# Antibody Fv design against a Streptomyces MBL fold metallo-hydrolase

Target, an MBL fold metallo-hydrolase from Streptomyces (possibly a single domain): MAVRLTLVSGERTGMVSLWESGAASLLFIDTGTEHTWQDDLVLTSEHDLPRILVPLVKLVEAAADGR

Starting Fv, with VH and VL each numbered sequentially: VH: EVQLVQSGAEVKKPGSSVKVSCKASGGSLRGDVISWVRQAPGQGLEWMGGIIPMFDYTNYAQKFQGRVTITADESTSTAYMELSSLRSEDTAVYYCARNSEVKKSEDYFSWGQGTLVTVSS VL: NFMLTQPHSVSESPGKTVTISCTRSSGSISGNNLYWYQQRPGSAPTTVIYRGSNRPSGVPDRFSGSIDSSSNSASLTISGLKTEDEADYYCQSFLFFLVIMVFGGGTKLTVL

The predicted pose of the binder on its target:
Amino acid sequence: MAVRLTLVSGERTGMVSLWESGAASLLFIDTGTEHTWQDDLVLTSEHDLPRILVPLVKLVEAAADGR
Amino acid sequence: EVQLVQSGAEVKKPGSSVKVSCKASGGSLRGDVISWVRQAPGQGLEWMGGIIPMFDYTNYAQKFQGRVTITADESTSTAYMELSSLRSEDTAVYYCARNSEVKKSEDYFSWGQGTLVTVSS
Amino acid sequence: NFMLTQPHSVSESPGKTVTISCTRSSGSISGNNLYWYQQRPGSAPTTVIYRGSNRPSGVPDRFSGSIDSSSNSASLTISGLKTEDEADYYCQSFLFFLVIMVFGGGTKLTVL
């Protein structure tokens, strides 16, 4: 069973999928550059979520070019 | 095209600290990841920690937690790595590496020239 | 969280092709955050492949990178080997959101 969070801002999309096991899958897509990042990790607890979510939100919301 | 220039070689006594600088030419550190990697003589590359200056977010390898501090000064486009409680095993070349994940032209890591830190009595 | 495993050494003759493997121990390998570095003796590493298969400007097209999902591995292939290719090669996965670099142990390439 997975829970998914999707963030969209302009041409950027961030996605986190979480399983009860502590497994997490992170995805970042910038459709303007066609750049995609994806990786899997294991979180030690749900309390680790803010550590990955804050940077992801900031990345999705960051202005491109000249930033 | 970003060049990373690191501070010069240092010789340190056990128990002391060293602070290595890494200056990025050609722009700010905004949107960058700065990573610190060391290499002991004859050994592989060992990640120490990294910073995303925009978020003031740092993470350290467990081995160095409590001894390493990584910072960045966006006004001077300079990142720093300080390693305390030095031992002879900390003798290594220390590299900074920079990736701008949000810039098209710099979406791979560029490396500084390296800084030799020798720890001896 | 995971390890990247490379052969300790590989060797091959000039003009031939060599492939250096990089196997991820757990979780799915992804080209989107996988890098290859060349390090010649006495020098800093330089990027030869980024995001699994891309070459920086100035890197010859005889260097190529690929991902094999079925073996959970990446490969660096160097064709038309030259003596100047003799170096250490590292694969590296970047966990952007945690600011973590995971390096393979490195592979010494000898060109005989």
């Amino acid at each position: 069973m997975a829970v998914r969070l999707t963030l969209v801002s302009g041409e950027r999309t961030g996605m986190v999928s979480l399983w009860e096991s502590g497994a997490a899958s992170l995805l970042f897509i910038d459709t303007g550059t066609e750049h995609t990042w994806q990786d899997d990790l294991v979180l030690t607890s749900e309390h680790d979520l803010p550590r990955i979510l804050v940077p992801l939100v900031k990345l999705v919301e960051a202005a491109a070019d000249g930033r | 095209e970003v060049q990373l220039v690191q501070s010069g070689a240092e010789v340190k006594k056990p128990g002391s600290s060293v602070k290595v600088s890494c200056k990025a030419s050609g722009g700010s550190l905004r949107g960058d990841v700065i990573s610190w990697v060391r290499q002991a003589p004859g050994q592989g590359l060992e990640w120490m920690g990294g910073i995303i200056p925009m978020f003031d977010y740092t993470n350290y390898a467990q081995k160095f937690q409590g001894r390493v501090t990584i910072t960045a000064d966006e006004s001077t486009s300079t990142a720093y790595m300080e390693l305390s409680s030095l031992r002879s095993e900390d003798t290594a070349v220390y590299y900074c590496a920079r990736n701008s994940e949000v810039k098209k032209s710099e979406d791979y890591f560029s490396w500084g020239q390296g800084t030799l830190v020798t720890v001896s009595s | 969280n995971f390890m990247l495993t490379q052969p300790h050494s590989v060797s091959e003759s000039p003009g031939k092709t060599v492939t250096i493997s990089c196997t991820r121990s757990s979780g799915s390998i992804s080209g989107n955050n996988l890098y290859w570095y060349q390090q010649r003796p006495g020098s800093a590493p330089t990027t030869v492949i980024y995001r699994g298969s891309n070459r920086p400007s100035g890197v010859p097209d005889r260097f190529s990178g690929s991902i094999d999902s079925s073996s959970n591995s990446a490969s660096l292939t160097i064709s038309g080997l030259k003596t100047e290719d003799e170096a250490d090669y590292y694969c590296q996965s970047f966990l952007f959101f945690l600011v973590i670099m995971v390096f393979g142990g490195g592979t010494k390439l000898t060109v005989l």

All structures and binding effects described here were predicted by computation, and none was measured.

Step 1. The first substitution was R to K at position 30 of VH, in CDR-H1. The starting design had no reliable placement on the target, so the arginine had no assignable contacts. The prediction was essentially unchanged. Exchanging one positive side chain for another left the placement unresolved.

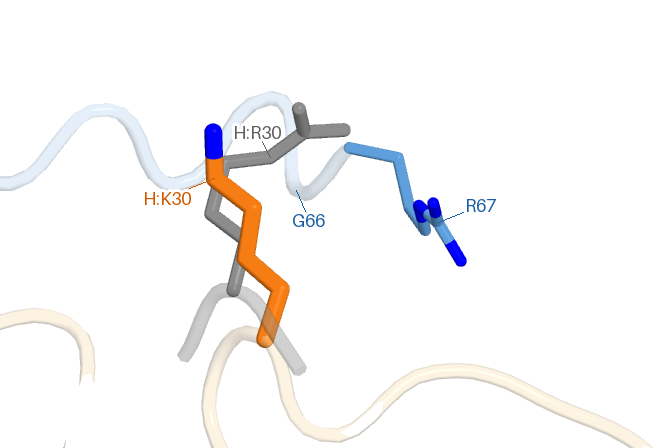
VH R to K at position 30 near target G66 and R67, with the old side chain gray, the new one orange and target residues blue. Throughout, dashed lines are the polar contacts of just the one model drawn; the text counts only contacts that most of the models share.

Step 2. In CDR-H2, also without defined contacts, the substitution was F to W at position 55 of VH. The variant came out about level with the parent sequence. A larger aromatic ring did not settle the Fv on the target.

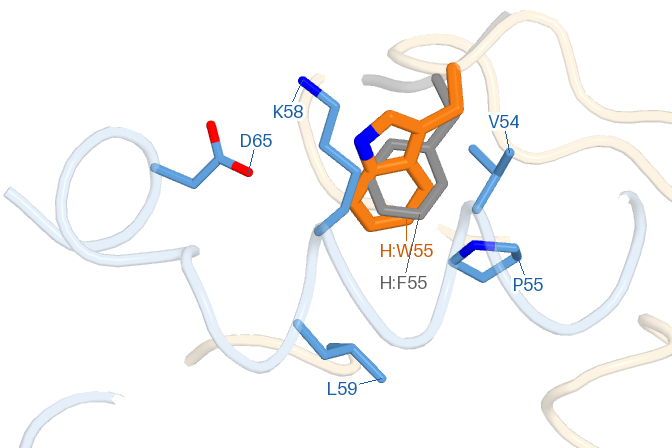
VH F to W at position 55, with target P55, K58 and L59.

Step 3. Next came I to R at position 52 of VH, another CDR-H2 residue with no established partner. This far outperformed the starting design in silico and became the parent sequence. The Fv now had a defined placement, with VH R52 against target L59. Arginine's long hydrocarbon stem may suit that leucine, although this contact hardly explains so large a gain.

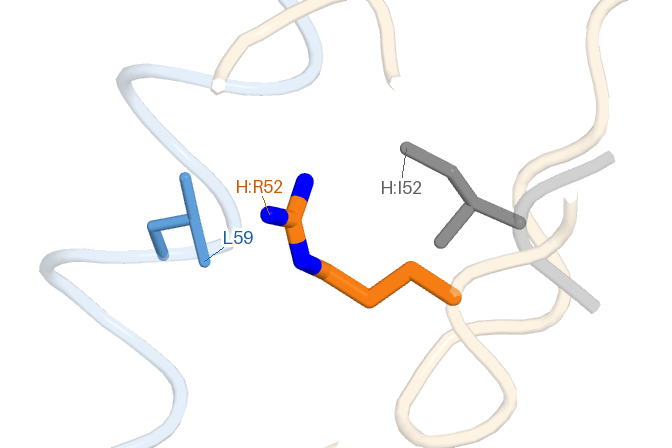
VH I to R at position 52, with target L59.

Step 4. The substitution L to H at position 95 of VL changed a CDR-L3 residue that rested against target D39. It was predicted to diminish binding sharply. The complex could no longer be modelled with confidence, suggesting that leucine's shape or nonpolar character helped seat the loop.

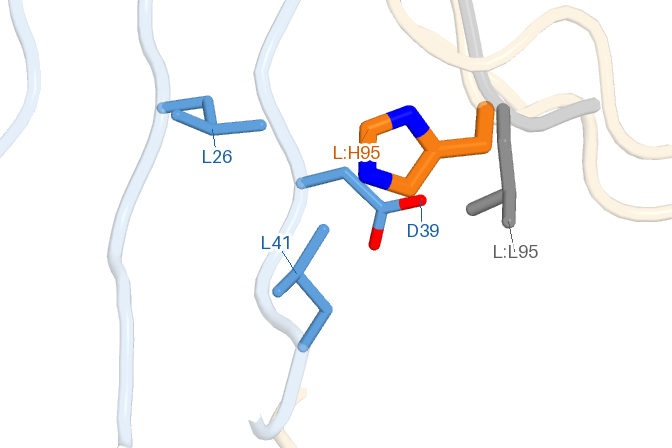
VL L to H at position 95, with target L26, D39 and L41.

Step 5. R to Q at position 30 of VH replaced an arginine that now touched target R67. The change was expected neither to help nor to hurt, and was not kept. Glutamine found no consistent partner, so the lost contact probably mattered little.

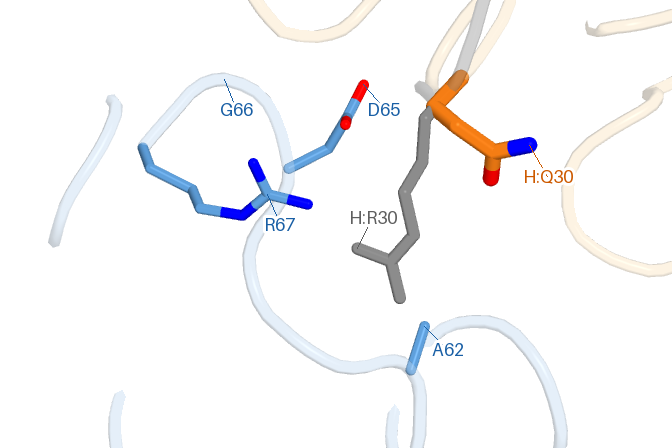
VH R to Q at position 30, with target D65, G66 and R67.

Step 6. This step combined F to N at position 55 and E to L at position 101, both in VH. The phenylalanine lay against target P55, K58 and L59, while the CDR-H3 glutamate's backbone hydrogen-bonded to target H35. The modelled interface deteriorated. VH N55 still touched target K58 and L59 and bonded to the target P55 backbone; VH L101 kept its backbone bond and reached target W37. However, VH Y57 and N59 lost hydrogen bonds to target R51. Those losses may have contributed, but neither substitution could be blamed alone.

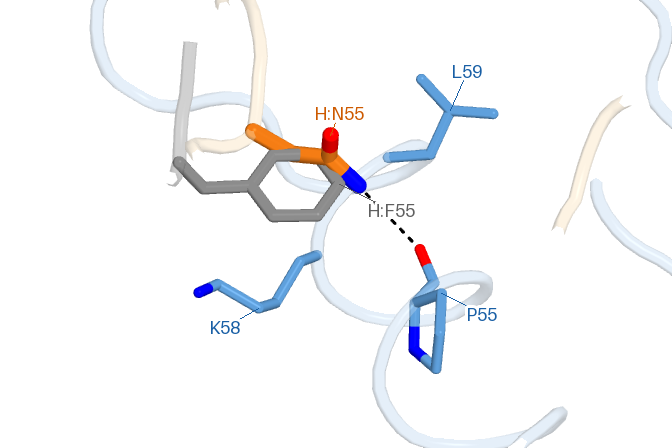
VH F to N at position 55, with target P55, K58 and L59.

Step 7. D to E at position 107 of VH lengthened a CDR-H3 side chain touching target H35 and W37. Predicted binding hardly moved, and the parent sequence stood. Glutamate hydrogen-bonded to target H35 but left W37, and VH N59 lost its bond to target R51, plausibly an even trade.

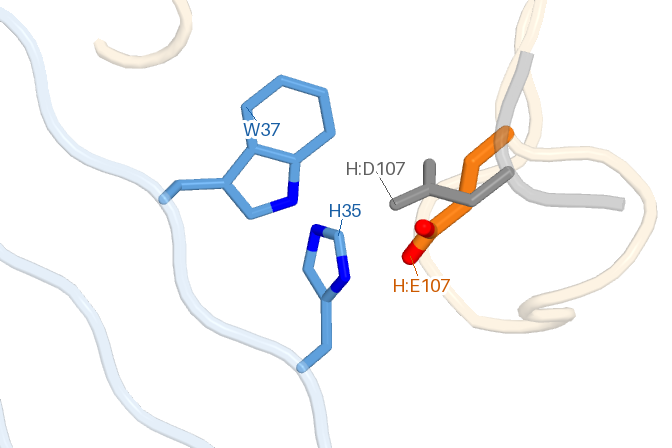
VH D to E at position 107, with target H35 and W37.

Step 8. In CDR-L3, the substitution was F to I at position 97 of VL. The phenylalanine sat among target L26, L27, F28, D39, L56 and L59, with a backbone hydrogen bond to D39. The variant came out ahead in the prediction and was carried forward. Isoleucine kept those contacts and added target W37 and P55. Among other adjustments, VL L98 reached target L26 and VH K104 bonded to the target E34 backbone. The branched side chain may have fitted this largely hydrophobic pocket in a way that let neighbouring residues settle.

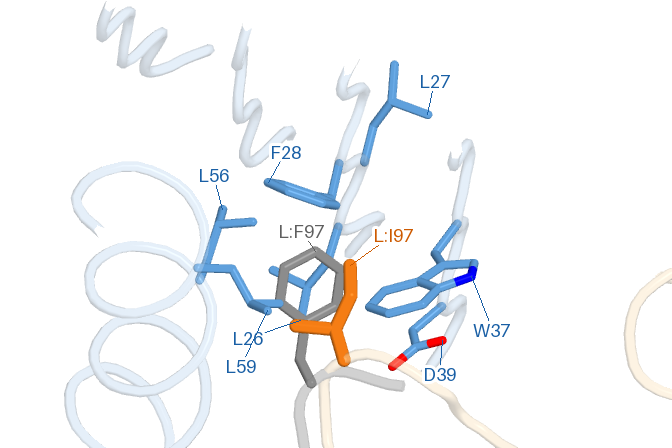
VL F to I at position 97, with target L26, F28, W37, L56 and L59.

Step 9. F to L at position 96 of VL altered the adjacent residue, which leaned on target W37 and bonded through its backbone to target D39. It underperformed badly in silico. Leucine preserved both interactions, but VH R30 lost a salt bridge to target D65, VH E101 left target W37, and VH K104 lost its bond to the target E34 backbone. An aromatic ring against the tryptophan may have helped orient the whole Fv.

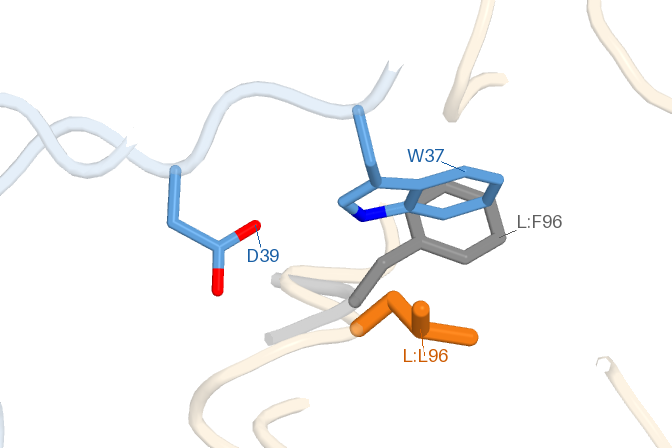
VL F to L at position 96, with target W37 and D39.

Step 10. The substitution I to K at position 97 of VL replaced the isoleucine in the pocket around target L26, F28 and L56. The variant fell far behind in the prediction. No dependable placement remained, probably because burying a charge among nonpolar side chains is costly.

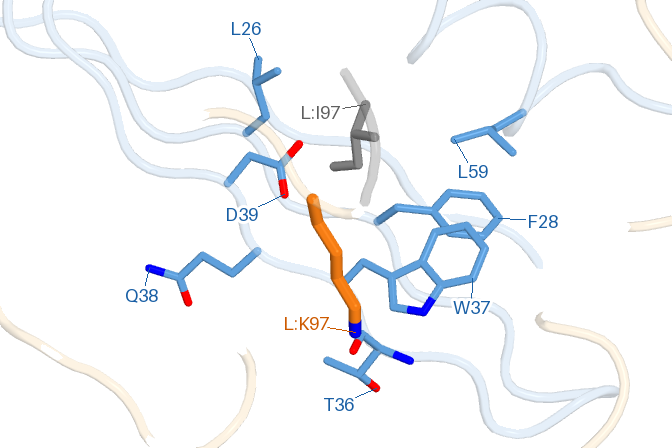
VL I to K at position 97, overlaid on the parent pose, with target L26, F28, W37 and D39.

Step 11. Two VL substitutions came together, F to E at position 96 and I to L at position 97. The old residues contacted target W37 and the hydrophobic pocket, respectively. The pair was expected to hurt binding. Both backbone bonds to target D39 survived, and VL E96 still touched target W37, but the Fv shifted and VL L97 gained target I52 while losing L27, F28 and L59. The missing ring, the added charge or the altered branching could each have been responsible.

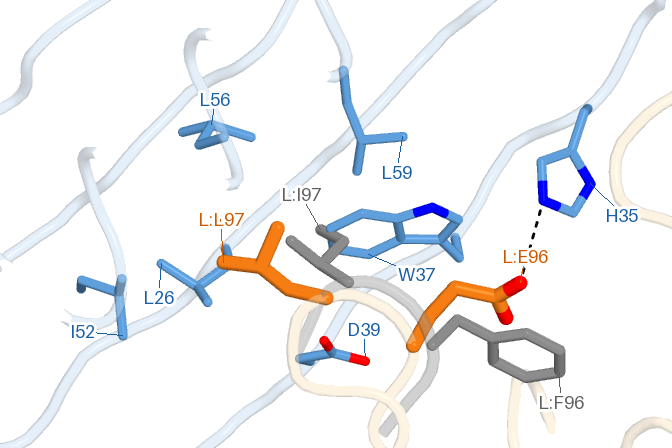
VL F to E at position 96 and I to L at position 97, with target L26, W37, D39 and I52.

Step 12. I to Y at position 97 of VL again replaced the isoleucine lying between target L26, F28 and L56. The result was a near tie in silico, so isoleucine stayed. Tyrosine occupied the pocket in a shifted complex and hydrogen-bonded to the target L27 backbone. That bond may have helped offset the loss of the VL 96 and 97 backbone bonds to target D39.

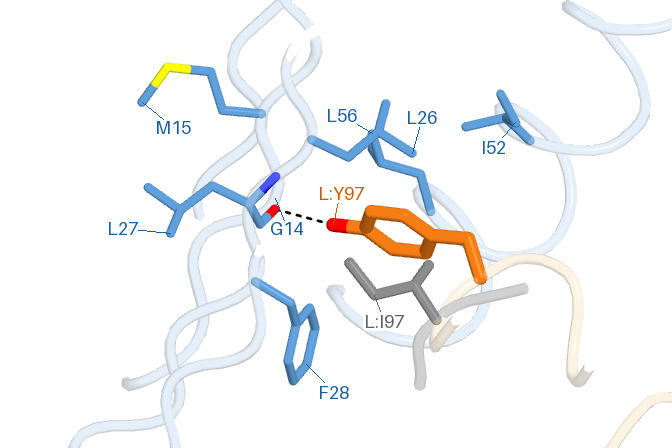
VL I to Y at position 97, with target L26, L27, F28, I52 and L56.

Step 13. In CDR-H3, K to Y at position 104 of VH replaced a lysine that formed a salt bridge with target E34 and bonded to its backbone. Modelled binding was much the same, and lysine was retained. Tyrosine only grazed target T33 and E34, suggesting that the salt bridge added little, as is common near solvent.

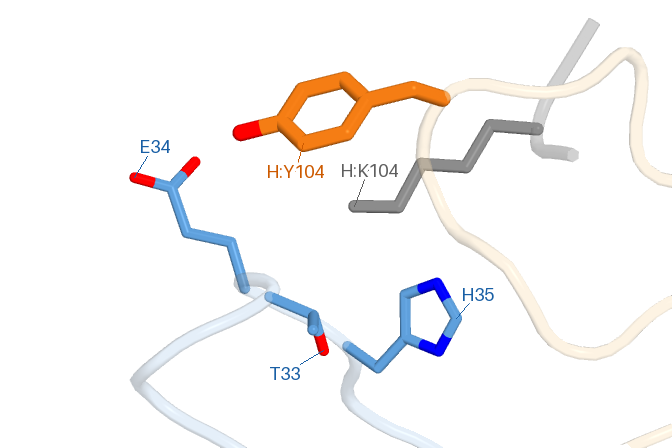
VH K to Y at position 104, with target T33, E34 and H35.

Step 14. K to N at position 104 of VH was paired with I to K at position 97 of VL, changing the residues that engaged target E34 and the pocket. The modelled interface deteriorated severely. The Fv had no clear position on the target. VL K97 had done this alone in step 10, making it the likely cause.

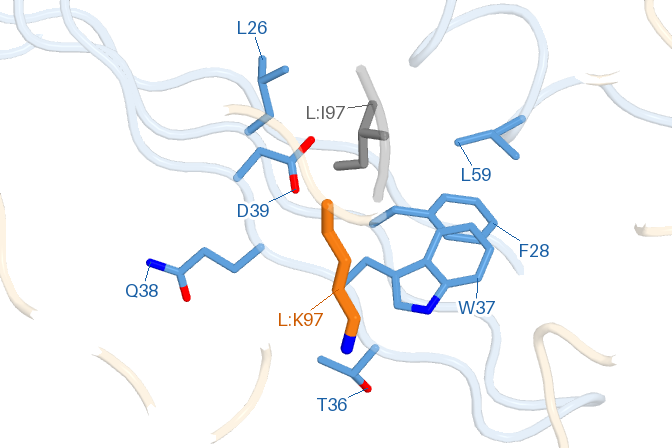
VL I to K at position 97, superimposed on the parent pose, with target L26, F28, W37 and L59.

Step 15. Y to T at position 57 of VH changed a CDR-H2 tyrosine resting on target P55. The variant underperformed the parent sequence in silico. Threonine merely brushed target K58, and contacts elsewhere with target D65, W37 and V42 were lost. It was probably too short to reproduce the favourable packing of an aromatic ring on proline.

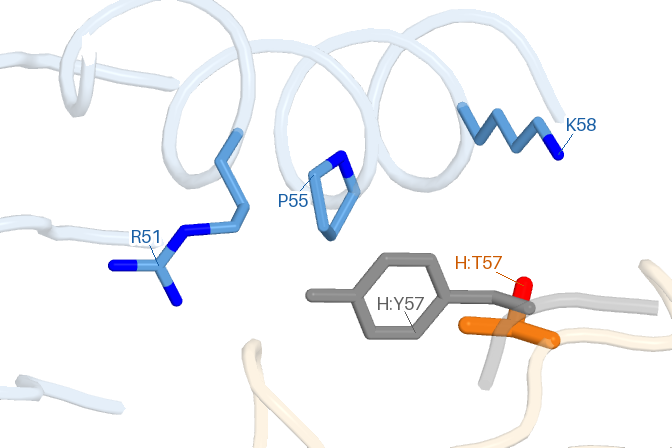
VH Y to T at position 57, with target R51, P55 and K58.

Step 16. The next substitution was I to W at position 97 of VL, where isoleucine's contacts included target W37, P55 and L59. It was predicted to diminish binding greatly. Tryptophan stayed in the pocket and reached target I52 but lost those partners, while the Fv moved and VH contacts with target E34, W37 and D65 broke. The fused rings were probably too bulky to fit without disturbing the other loops.

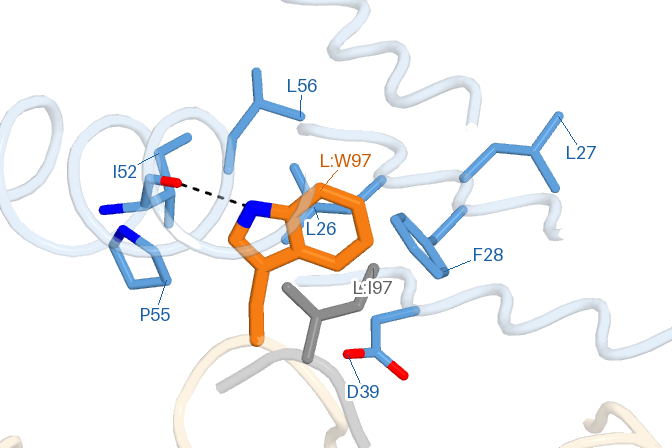
VL I to W at position 97, with target L26, F28, I52 and L56.

Step 17. I to R at position 97 of VL replaced the same isoleucine beside target L26 and L56. This design came out far behind in the prediction. As with lysine, no trustworthy complex emerged, reinforcing the inference that the pocket disfavours positive charge despite nearby target D39.

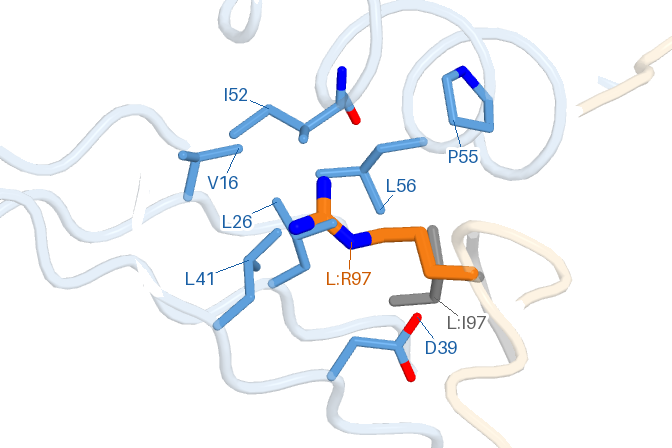
VL I to R at position 97, overlaid on the parent pose, with target L26, D39, I52 and L56.

Step 18. G to Q at position 31 accompanied F to L at position 55, both in VH. The CDR-H1 glycine had no persistent contact, and the phenylalanine touched target K58, L59 and A62. The pair was predicted to boost binding and was kept. VH Q31 only skimmed target D65 and G66, while VH L55 lay against target K58 and L59 and made a backbone hydrogen bond to K58. VH R52 also reached target W37, and VH Y57 added target V54 and K58. CDR-H2 may have seated more closely, though neither substitution was tested alone.

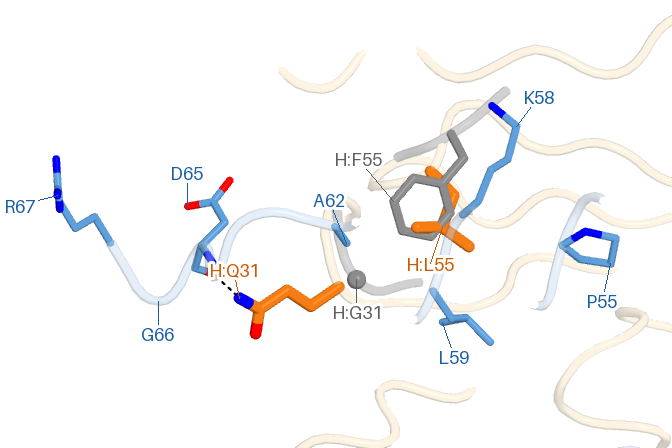
VH G to Q at position 31 and F to L at position 55, with target K58, L59, D65 and G66.

The best design carried VH Q31, R52 and L55 with VL I97, and far outperformed the start in silico: VH: EVQLVQSGAEVKKPGSSVKVSCKASGGSLRQDVISWVRQAPGQGLEWMGGIRPMLDYTNYAQKFQGRVTITADESTSTAYMELSSLRSEDTAVYYCARNSEVKKSEDYFSWGQGTLVTVSS VL: NFMLTQPHSVSESPGKTVTISCTRSSGSISGNNLYWYQQRPGSAPTTVIYRGSNRPSGVPDRFSGSIDSSSNSASLTISGLKTEDEADYYCQSFLFILVIMVFGGGTKLTVL

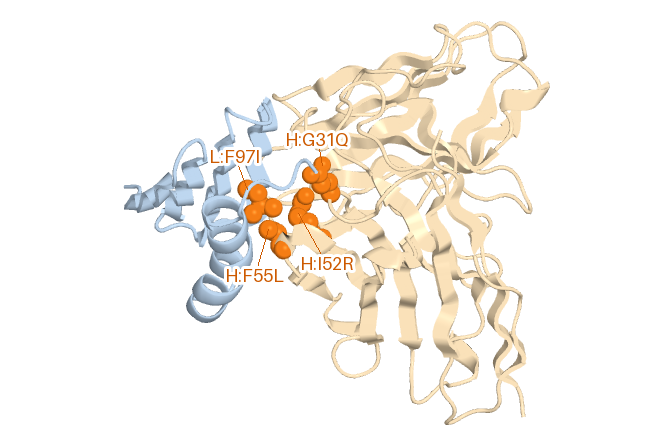
The final complex, with the target pale blue, the Fv pale orange and side chains that differ from the start as orange spheres.

The predictions favoured an interface built on CDR-L3 and CDR-H2. In CDR-L3, the backbones of VL F96, I97 and L98 hydrogen-bonded to target D39. VL position 97 needed an uncharged, largely hydrophobic side chain for the pocket around target L26, F28, L56 and L59, with isoleucine and tyrosine about equal. Phenylalanine was preferred at VL 96, against target W37, and leucine at VL 95. In CDR-H2, arginine at VH 52 brought the largest predicted gain, and tyrosine at VH 57 suited the target helix around P55. Leucine at VH 55 was favoured in combination with VH Q31.

The substitutions tried singly at VH 30, 104 and 107 made little computed difference. Those the predictions argued against were a positive charge or tryptophan at VL 97, histidine at VL 95, and removal of the aromatic ring at VL 96 or VH 57.